Engineer: The target is the DRBM domain of ribonuclease 3 from Psychromonas ingrahamii: DPKTRLQEHLQSRKQPLPIYEVLEIKGEAHNQRFTMSCSIDGLKSVQGQGTSRRKAEQIAANKMLDSLSG

The starting nanobody, numbered sequentially along its chain, is: QVQLQESGGGLVQAGGSLRLSCAVSGSISSILLVDWYRQAPGKQRELVASLTNFGNIEYADSVKGRFTITRDNAKNTVYLQMNSLKPEDTAVYYCHAIRKSLYRPGKLDNYWGQGTQVTVSS

The predicted pose of the binder on its target:
């Protein structure tokens, strides 16, 4: 689970935990799209989009992990 | 303005049940979803259950099959029925709502309740 992996990564480096927020909700009943932000203490912020809040959070967490690995 | 008031928390034995209520009041037109979050000490606040204005429902994997979110439109109240409670469910549970901003086109306003403590003893 990308959210768990991100939390473990940050904790191992004694860094702040990530904050997830909904930035945007678009679409209709069965075709909604969510944009979620994943932020670390104002230092870094990435966004993920998905068909549910959970999927959008997972995508954002993966993007954050990638940015921290690179 | 939107106000959220949680109730129904308390102490319960493992295996027991609780029902949380979130009464939603104020400027409630254009609410897009109402959620439950929880936060245990030293842990990240996590989404537990989400209910959109279109009736789409989403649960965290850790509670799926045990928790049920429902809405009473006449009372503007969202419920979280929590069954088969485990000590790991111990946390402060927060009601959260998202609404289209009346003052910032295309933007969202977020509202949080004060939280209600749920403690599950082993």
């Amino acid at each position: 689970d990308p959210k768990t992996r991100l939390q473990e990564h940050l904790q191992s480096r004694k860094q702040p935990l990530p904050i997830y927020e909904v930035l945007e909700i678009k679409g209709e009943a069965h075709n909604q799209r969510f944009t979620m932000s994943c932020s670390i203490d104002g230092l870094k912020s990435v966004q993920g989009q998905g068909t549910s809040r959970r999927k959008a959070e997972q995508i954002a967490a993966n993007k954050m992990l990638d940015s921290l690995s690179g | 303005q939107v106000q959220l008031q949680e109730s129904g928390g308390g102490l319960v034995q493992a295996g027991g049940s609780l029902r949380l209520s979130c009464a939603v009041s104020g400027s409630i037109s254009s609410i897009l979803l109402v959620d439950w979050y929880r936060q245990a000490p030293g842990k990240q606040r996590e989404l537990v259950a989400s209910l959109t204005n279109f009736g789409n429902i989403e649960y965290a994997d850790s509670v799926k099959g045990r928790f049920t979110i429902t809405r009473d439109n006449a009372k503007n109240t969202v419920y979280l029925q929590m069954n088969s409670l485990k000590p790991e469910d111990t946390a402060v549970y927060y009601c959260h709502a998202i609404r289209k901003s009346l003052y910032r086109p295309g933007k969202l306003d977020n509202y949080w309740g004060q939280g209600t403590q749920v403690t599950v003893s082993s």

Analyst: All structures and outcomes here are computed predictions, not experimental measurements.

Engineer: The first round changes the binder's aspartate 35 to tyrosine, in CDR1. What happens?

Analyst: Predicted binding is weaker. Asp35 forms a salt bridge with target Arg53, and with tyrosine the complex cannot be modelled reliably. Losing the charge pairing is a likely cause. The starting design remains the reference, on which the next round builds.

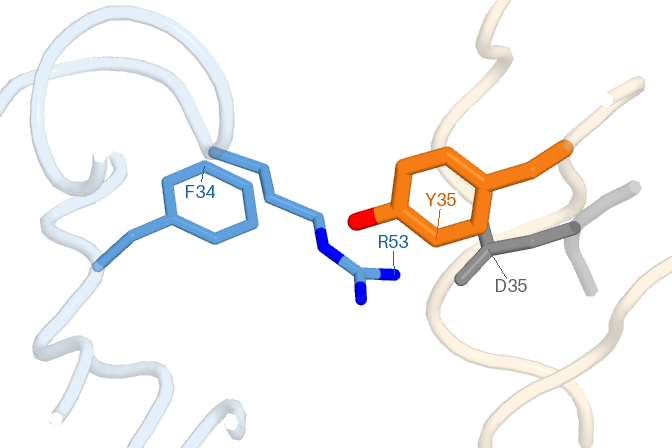
Aspartate 35 to tyrosine near target Phe34 and Arg53, with the old side chain gray, the new one orange and target residues blue. The close-ups each come from a single predicted structure, whose polar contacts are dashed; the discussion ignores those that don't recur across predictions.

Engineer: What about valine 34 to leucine, phenylalanine 54 to alanine and asparagine 110 to lysine, one in each CDR?

Analyst: Together they give stronger predicted binding and become the reference. Binder position 34 has no steady target contact either way. Phe54 rests against target Glu28, Ala29 and Gln32, while alanine touches only Ala29. Lys110 adds a hydrogen bond to the backbone of target Val22.

Elsewhere, binder Leu33 reaches target Phe34, and binder Ser50 and Asn53 gain hydrogen bonds to target Arg53 and Gln32, respectively. Those from binder Asn56 and Glu58 to target Gln32 and Ser52 disappear. No single replacement can take the credit.

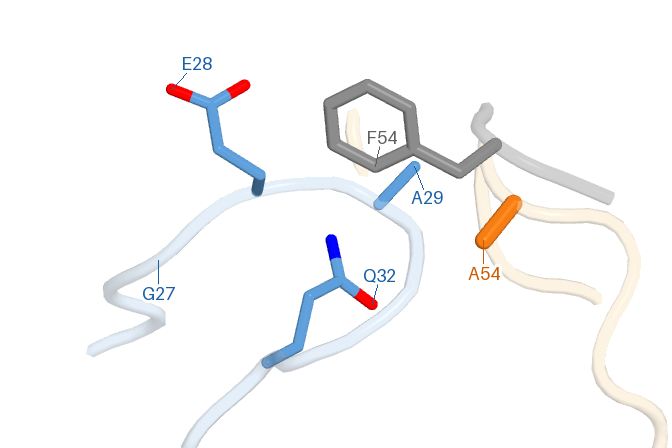
Phenylalanine 54 to alanine, beside target Glu28, Ala29 and Gln32.

Engineer: Next come leucine 33 to phenylalanine, asparagine 53 to tyrosine and isoleucine 98 to arginine, again one per CDR.

Analyst: Predicted binding is far weaker, with no dependable placement of the binder. In the reference, Leu33 contacts target Ile25 and Phe34, Asn53 bonds to target Gln32, and Ile98 lies against target Val22. Extra bulk or charge may disrupt the hydrophobic contacts, but the effects cannot be separated.

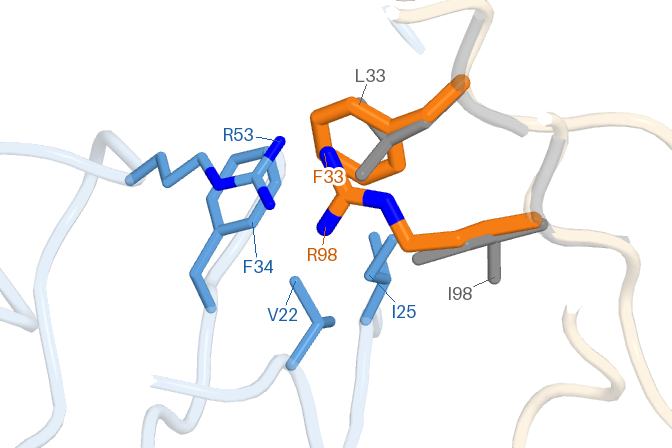
Leucine 33 to phenylalanine and isoleucine 98 to arginine, overlaid on the earlier pose with target Val22, Ile25, Phe34 and Arg53.

Engineer: And leucine 108 to isoleucine, in CDR3?

Analyst: Predicted binding is essentially unchanged, so the reference keeps leucine. The side chain shifts from target Glu24 to Val22 and Leu23, while binder Glu58 stops resting against target Arg53. These similarly sized hydrophobic residues seem interchangeable here.

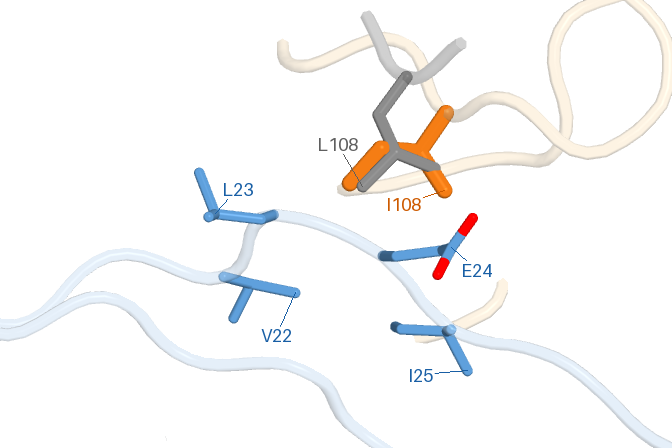
Leucine 108 to isoleucine, along target Val22 through Ile25.

Engineer: How does leucine 32 to tryptophan fare in CDR1?

Analyst: It makes predicted binding weaker. Both residues lean on target Ile25, so the larger ring finds no new partner. The contacts alone do not explain the loss.

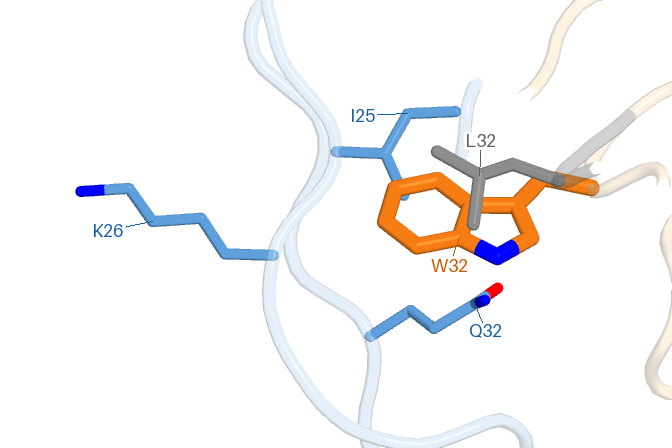
Leucine 32 to tryptophan, near target Ile25, Lys26 and Gln32.

Engineer: This round pairs serine 50 to leucine with glutamate 58 to tryptophan, both in CDR2.

Analyst: The pair leaves predicted binding much weaker, and no convincing complex emerges. Ser50 hydrogen-bonds to target Arg53, while Glu58 lies against target Arg53 and Arg54 and bonds to their backbone. Bulky hydrophobic replacements probably suit this positively charged stretch of helix poorly.

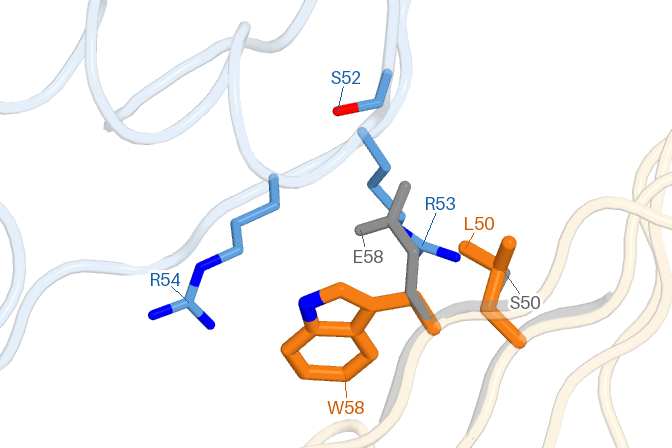
Serine 50 to leucine and glutamate 58 to tryptophan, overlaid on the earlier pose with target Ser52, Arg53 and Arg54.

Engineer: What does aspartate 35 to tryptophan do in CDR1?

Analyst: Predicted binding is far weaker, and the binder's placement is uncertain. Like tyrosine, tryptophan cannot reproduce the salt bridge to target Arg53. Both results suggest a need for negative charge, small size or both.

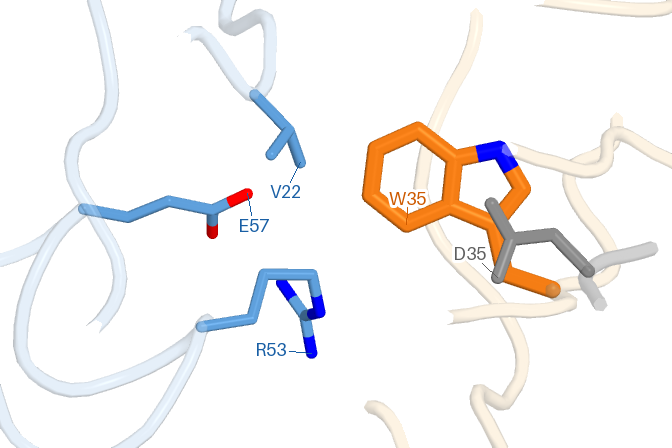
Aspartate 35 to tryptophan, with target Val22, Arg53 and Glu57.

Engineer: And asparagine 53 to glutamine, in CDR2?

Analyst: Predicted binding is stronger, making this the reference. Asparagine hydrogen-bonds to target Gln32, whereas the longer glutamine only grazes target Ala29 and Gln32. That exchange does not account for the gain.

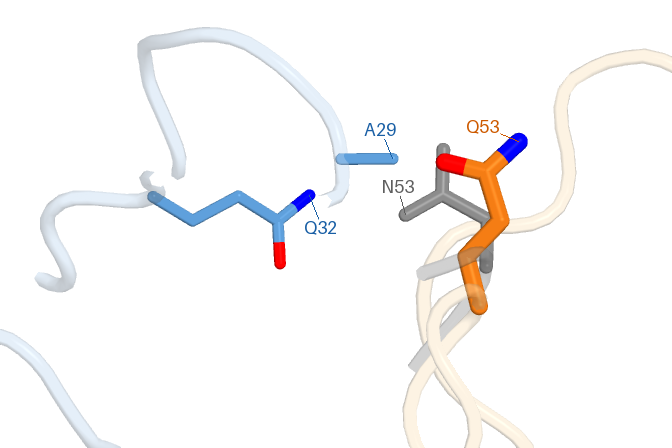
Asparagine 53 to glutamine, beside target Ala29 and Gln32.

Engineer: Next door in the binder, what comes of alanine 54 to leucine?

Analyst: Much weaker predicted binding. Leucine keeps alanine's contact with target Ala29 and adds target Gln32, but binder Glu58 no longer rests against target Arg54. Bulk here may displace the loop, which would also fit the earlier gain when phenylalanine was removed alongside other replacements.

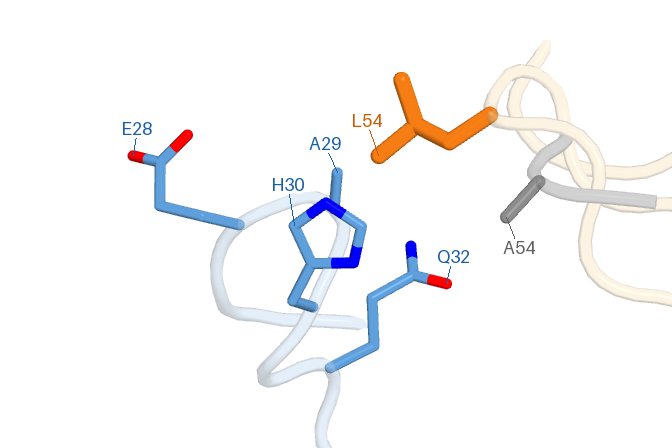
Alanine 54 to leucine, near target Glu28, Ala29, His30 and Gln32.

Engineer: Now take glutamate 58 to threonine in CDR2, with leucine 108 to proline in CDR3.

Analyst: Predicted binding becomes far weaker, without a trustworthy bound arrangement. In the reference, Glu58 touches target Arg54 and bonds to its backbone, and Leu108 contacts target Val22 and Glu24. Threonine may fall short, or proline may distort its loop.

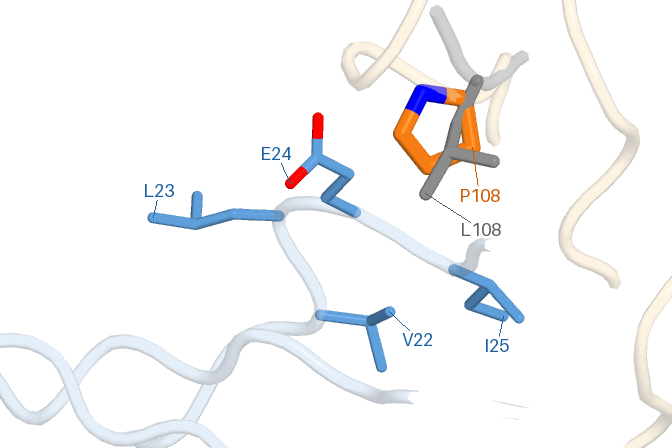
Leucine 108 to proline, overlaid on the earlier pose along target Val22 through Ile25.

Engineer: What about isoleucine 31 to methionine in CDR1, with leucine 108 to isoleucine in CDR3?

Analyst: Predicted binding is stronger, and both enter the reference. Neither residue at binder position 31 contacts the target steadily. Ile108 keeps target Val22 but leaves Glu24. In the framework, Tyr37 loses its hydrogen bond to target Arg53, and Gln44 loses its contacts with target Leu17.

These losses do not explain the improvement. Ile108 alone was neutral, which hints at Met31, but that was on a different reference.

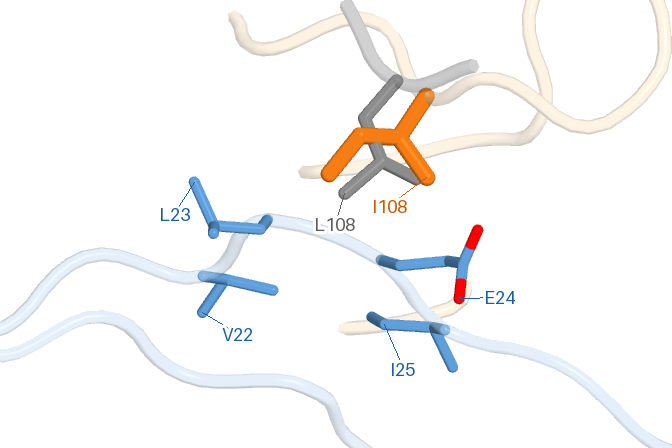
Leucine 108 to isoleucine, beside target Val22, Leu23, Glu24 and Ile25.

Engineer: How does isoleucine 57 to alanine turn out, in CDR2?

Analyst: It yields stronger predicted binding and is carried forward. Neither side chain has a steady target contact, yet binder Tyr37 and Gln44 regain hydrogen bonds to target Arg53 and the Leu17 backbone. The effect is presumably indirect, perhaps through how the binder settles against the target.

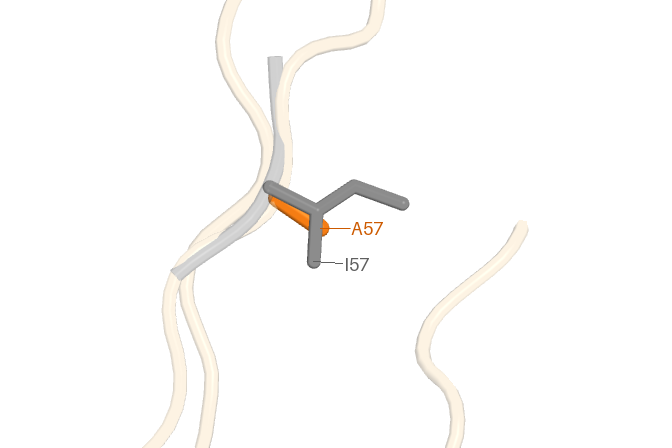
Isoleucine 57 to alanine, with no target residue close enough to draw.

Engineer: This round combines aspartate 35 to leucine in CDR1 with serine 50 to isoleucine and tyrosine 59 to glutamine in CDR2.

Analyst: Predicted binding is far weaker, and the modelled complex is unreliable. Asp35 and Ser50 give target Arg53 a salt bridge and a hydrogen bond, which hydrocarbon side chains cannot supply. Tyr59 bonds to target Arg54 through its own backbone, so its replacement may matter less, though this round cannot tell.

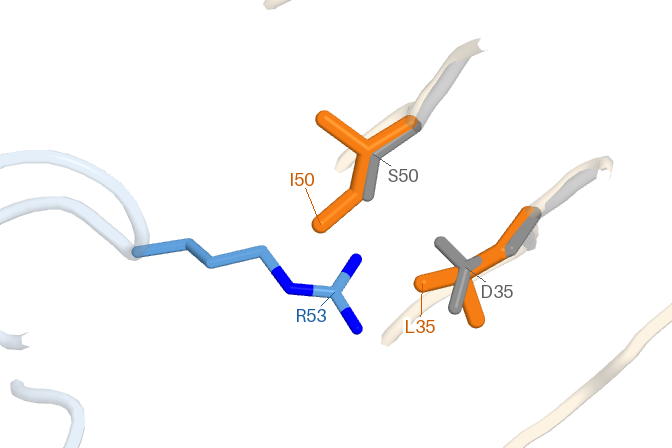
Aspartate 35 to leucine and serine 50 to isoleucine, overlaid on the earlier pose with target Arg53.

Engineer: And isoleucine 108 to tryptophan, in CDR3?

Analyst: That makes predicted binding much weaker. Contact moves from target Val22 and Leu23 to Glu24 and Ile25, and the backbone of binder Gly106 loses its hydrogen bond to target Lys26. The large ring probably shifts CDR3, and a new salt bridge between binder Asp61 and target Arg54 does not compensate.

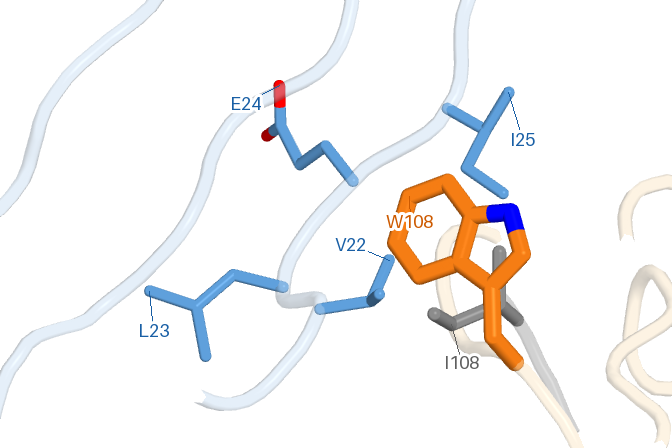
Isoleucine 108 to tryptophan, along target Val22 through Ile25.

Engineer: What happens with serine 50 to glutamate, in CDR2?

Analyst: Predicted binding is weaker. Glutamate lies against target Arg53, replacing serine's hydrogen bond with a salt bridge, and binder Lys110 settles against target Val22. However, binder Gly106 again loses its bond to target Lys26. With binder Asp35 already serving that arginine, a second acid may crowd the site or repel its neighbor.

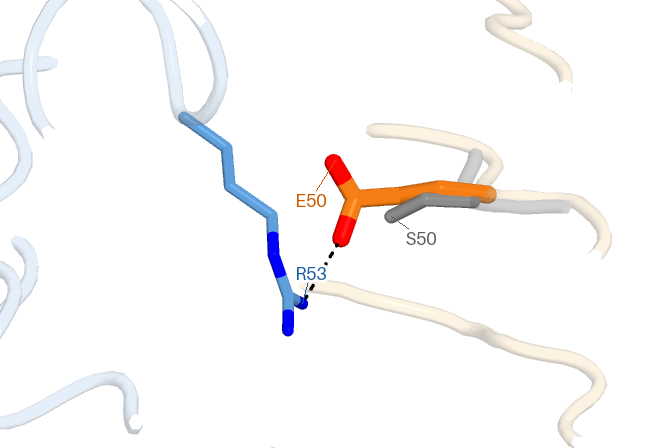
Serine 50 to glutamate, beside target Arg53.

Engineer: And leucine 32 to valine with leucine 33 to aspartate, in CDR1?

Analyst: Predicted binding is far weaker, with no credible placement, so the reference stands. Both leucines contact target Ile25, and Leu33 also meets target Phe34. Shortening one and charging the other probably undermines this hydrophobic patch.

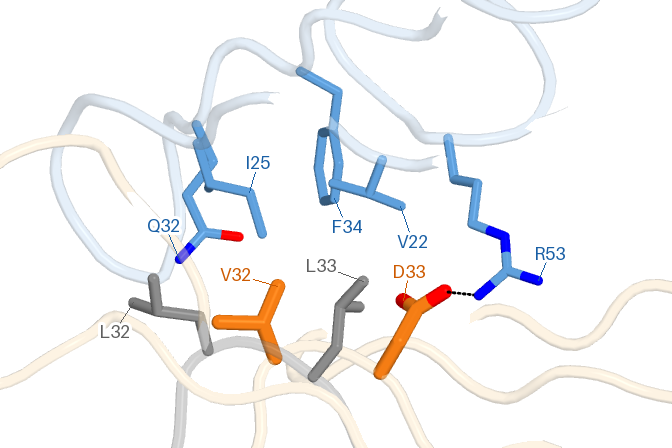
Leucine 32 to valine and leucine 33 to aspartate, overlaid on the earlier pose with target residues including Val22, Ile25 and Phe34.

Engineer: Which design is best overall?

Analyst: The reference that gained Ala57, which also carries Met31, Leu34, Gln53, Ala54, Ile108 and Lys110. Its predicted binding is far stronger than the starting design's, and its interface is modelled with confidence. Its sequence is: QVQLQESGGGLVQAGGSLRLSCAVSGSISSMLLLDWYRQAPGKQRELVASLTQAGNAEYADSVKGRFTITRDNAKNTVYLQMNSLKPEDTAVYYCHAIRKSLYRPGKIDKYWGQGTQVTVSS

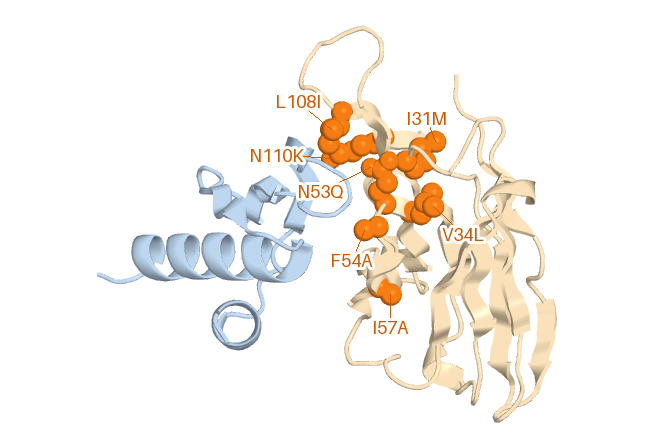
The whole final complex, with the target pale blue, the binder pale orange and side chains that differ from the start as orange spheres.

Engineer: So what does this target want from a binder?

Analyst: The predictions favor polar partners around target Arg53: an acid at binder position 35 and hydroxyl groups from Tyr37 and Ser50, with Leu47 lying alongside. Target Val22, Leu23, Ile25 and Phe34 suit medium-sized aliphatic side chains at binder positions 32, 33, 98 and 108. Hydrogen bonds involving backbone link binder Gln44, Tyr59, Gly106 and Lys110 to target Leu17, Arg54, Lys26 and Val22, respectively. In CDR2, the predictions prefer glutamine at 53 and alanine at 54 and 57.

They disfavor large aromatics at binder positions 32, 35 and 108, leucine at 54 and glutamate at 50. Combined replacements also argue against putting charge on the hydrophobic patch or giving target Arg53 hydrophobic neighbors in place of polar ones.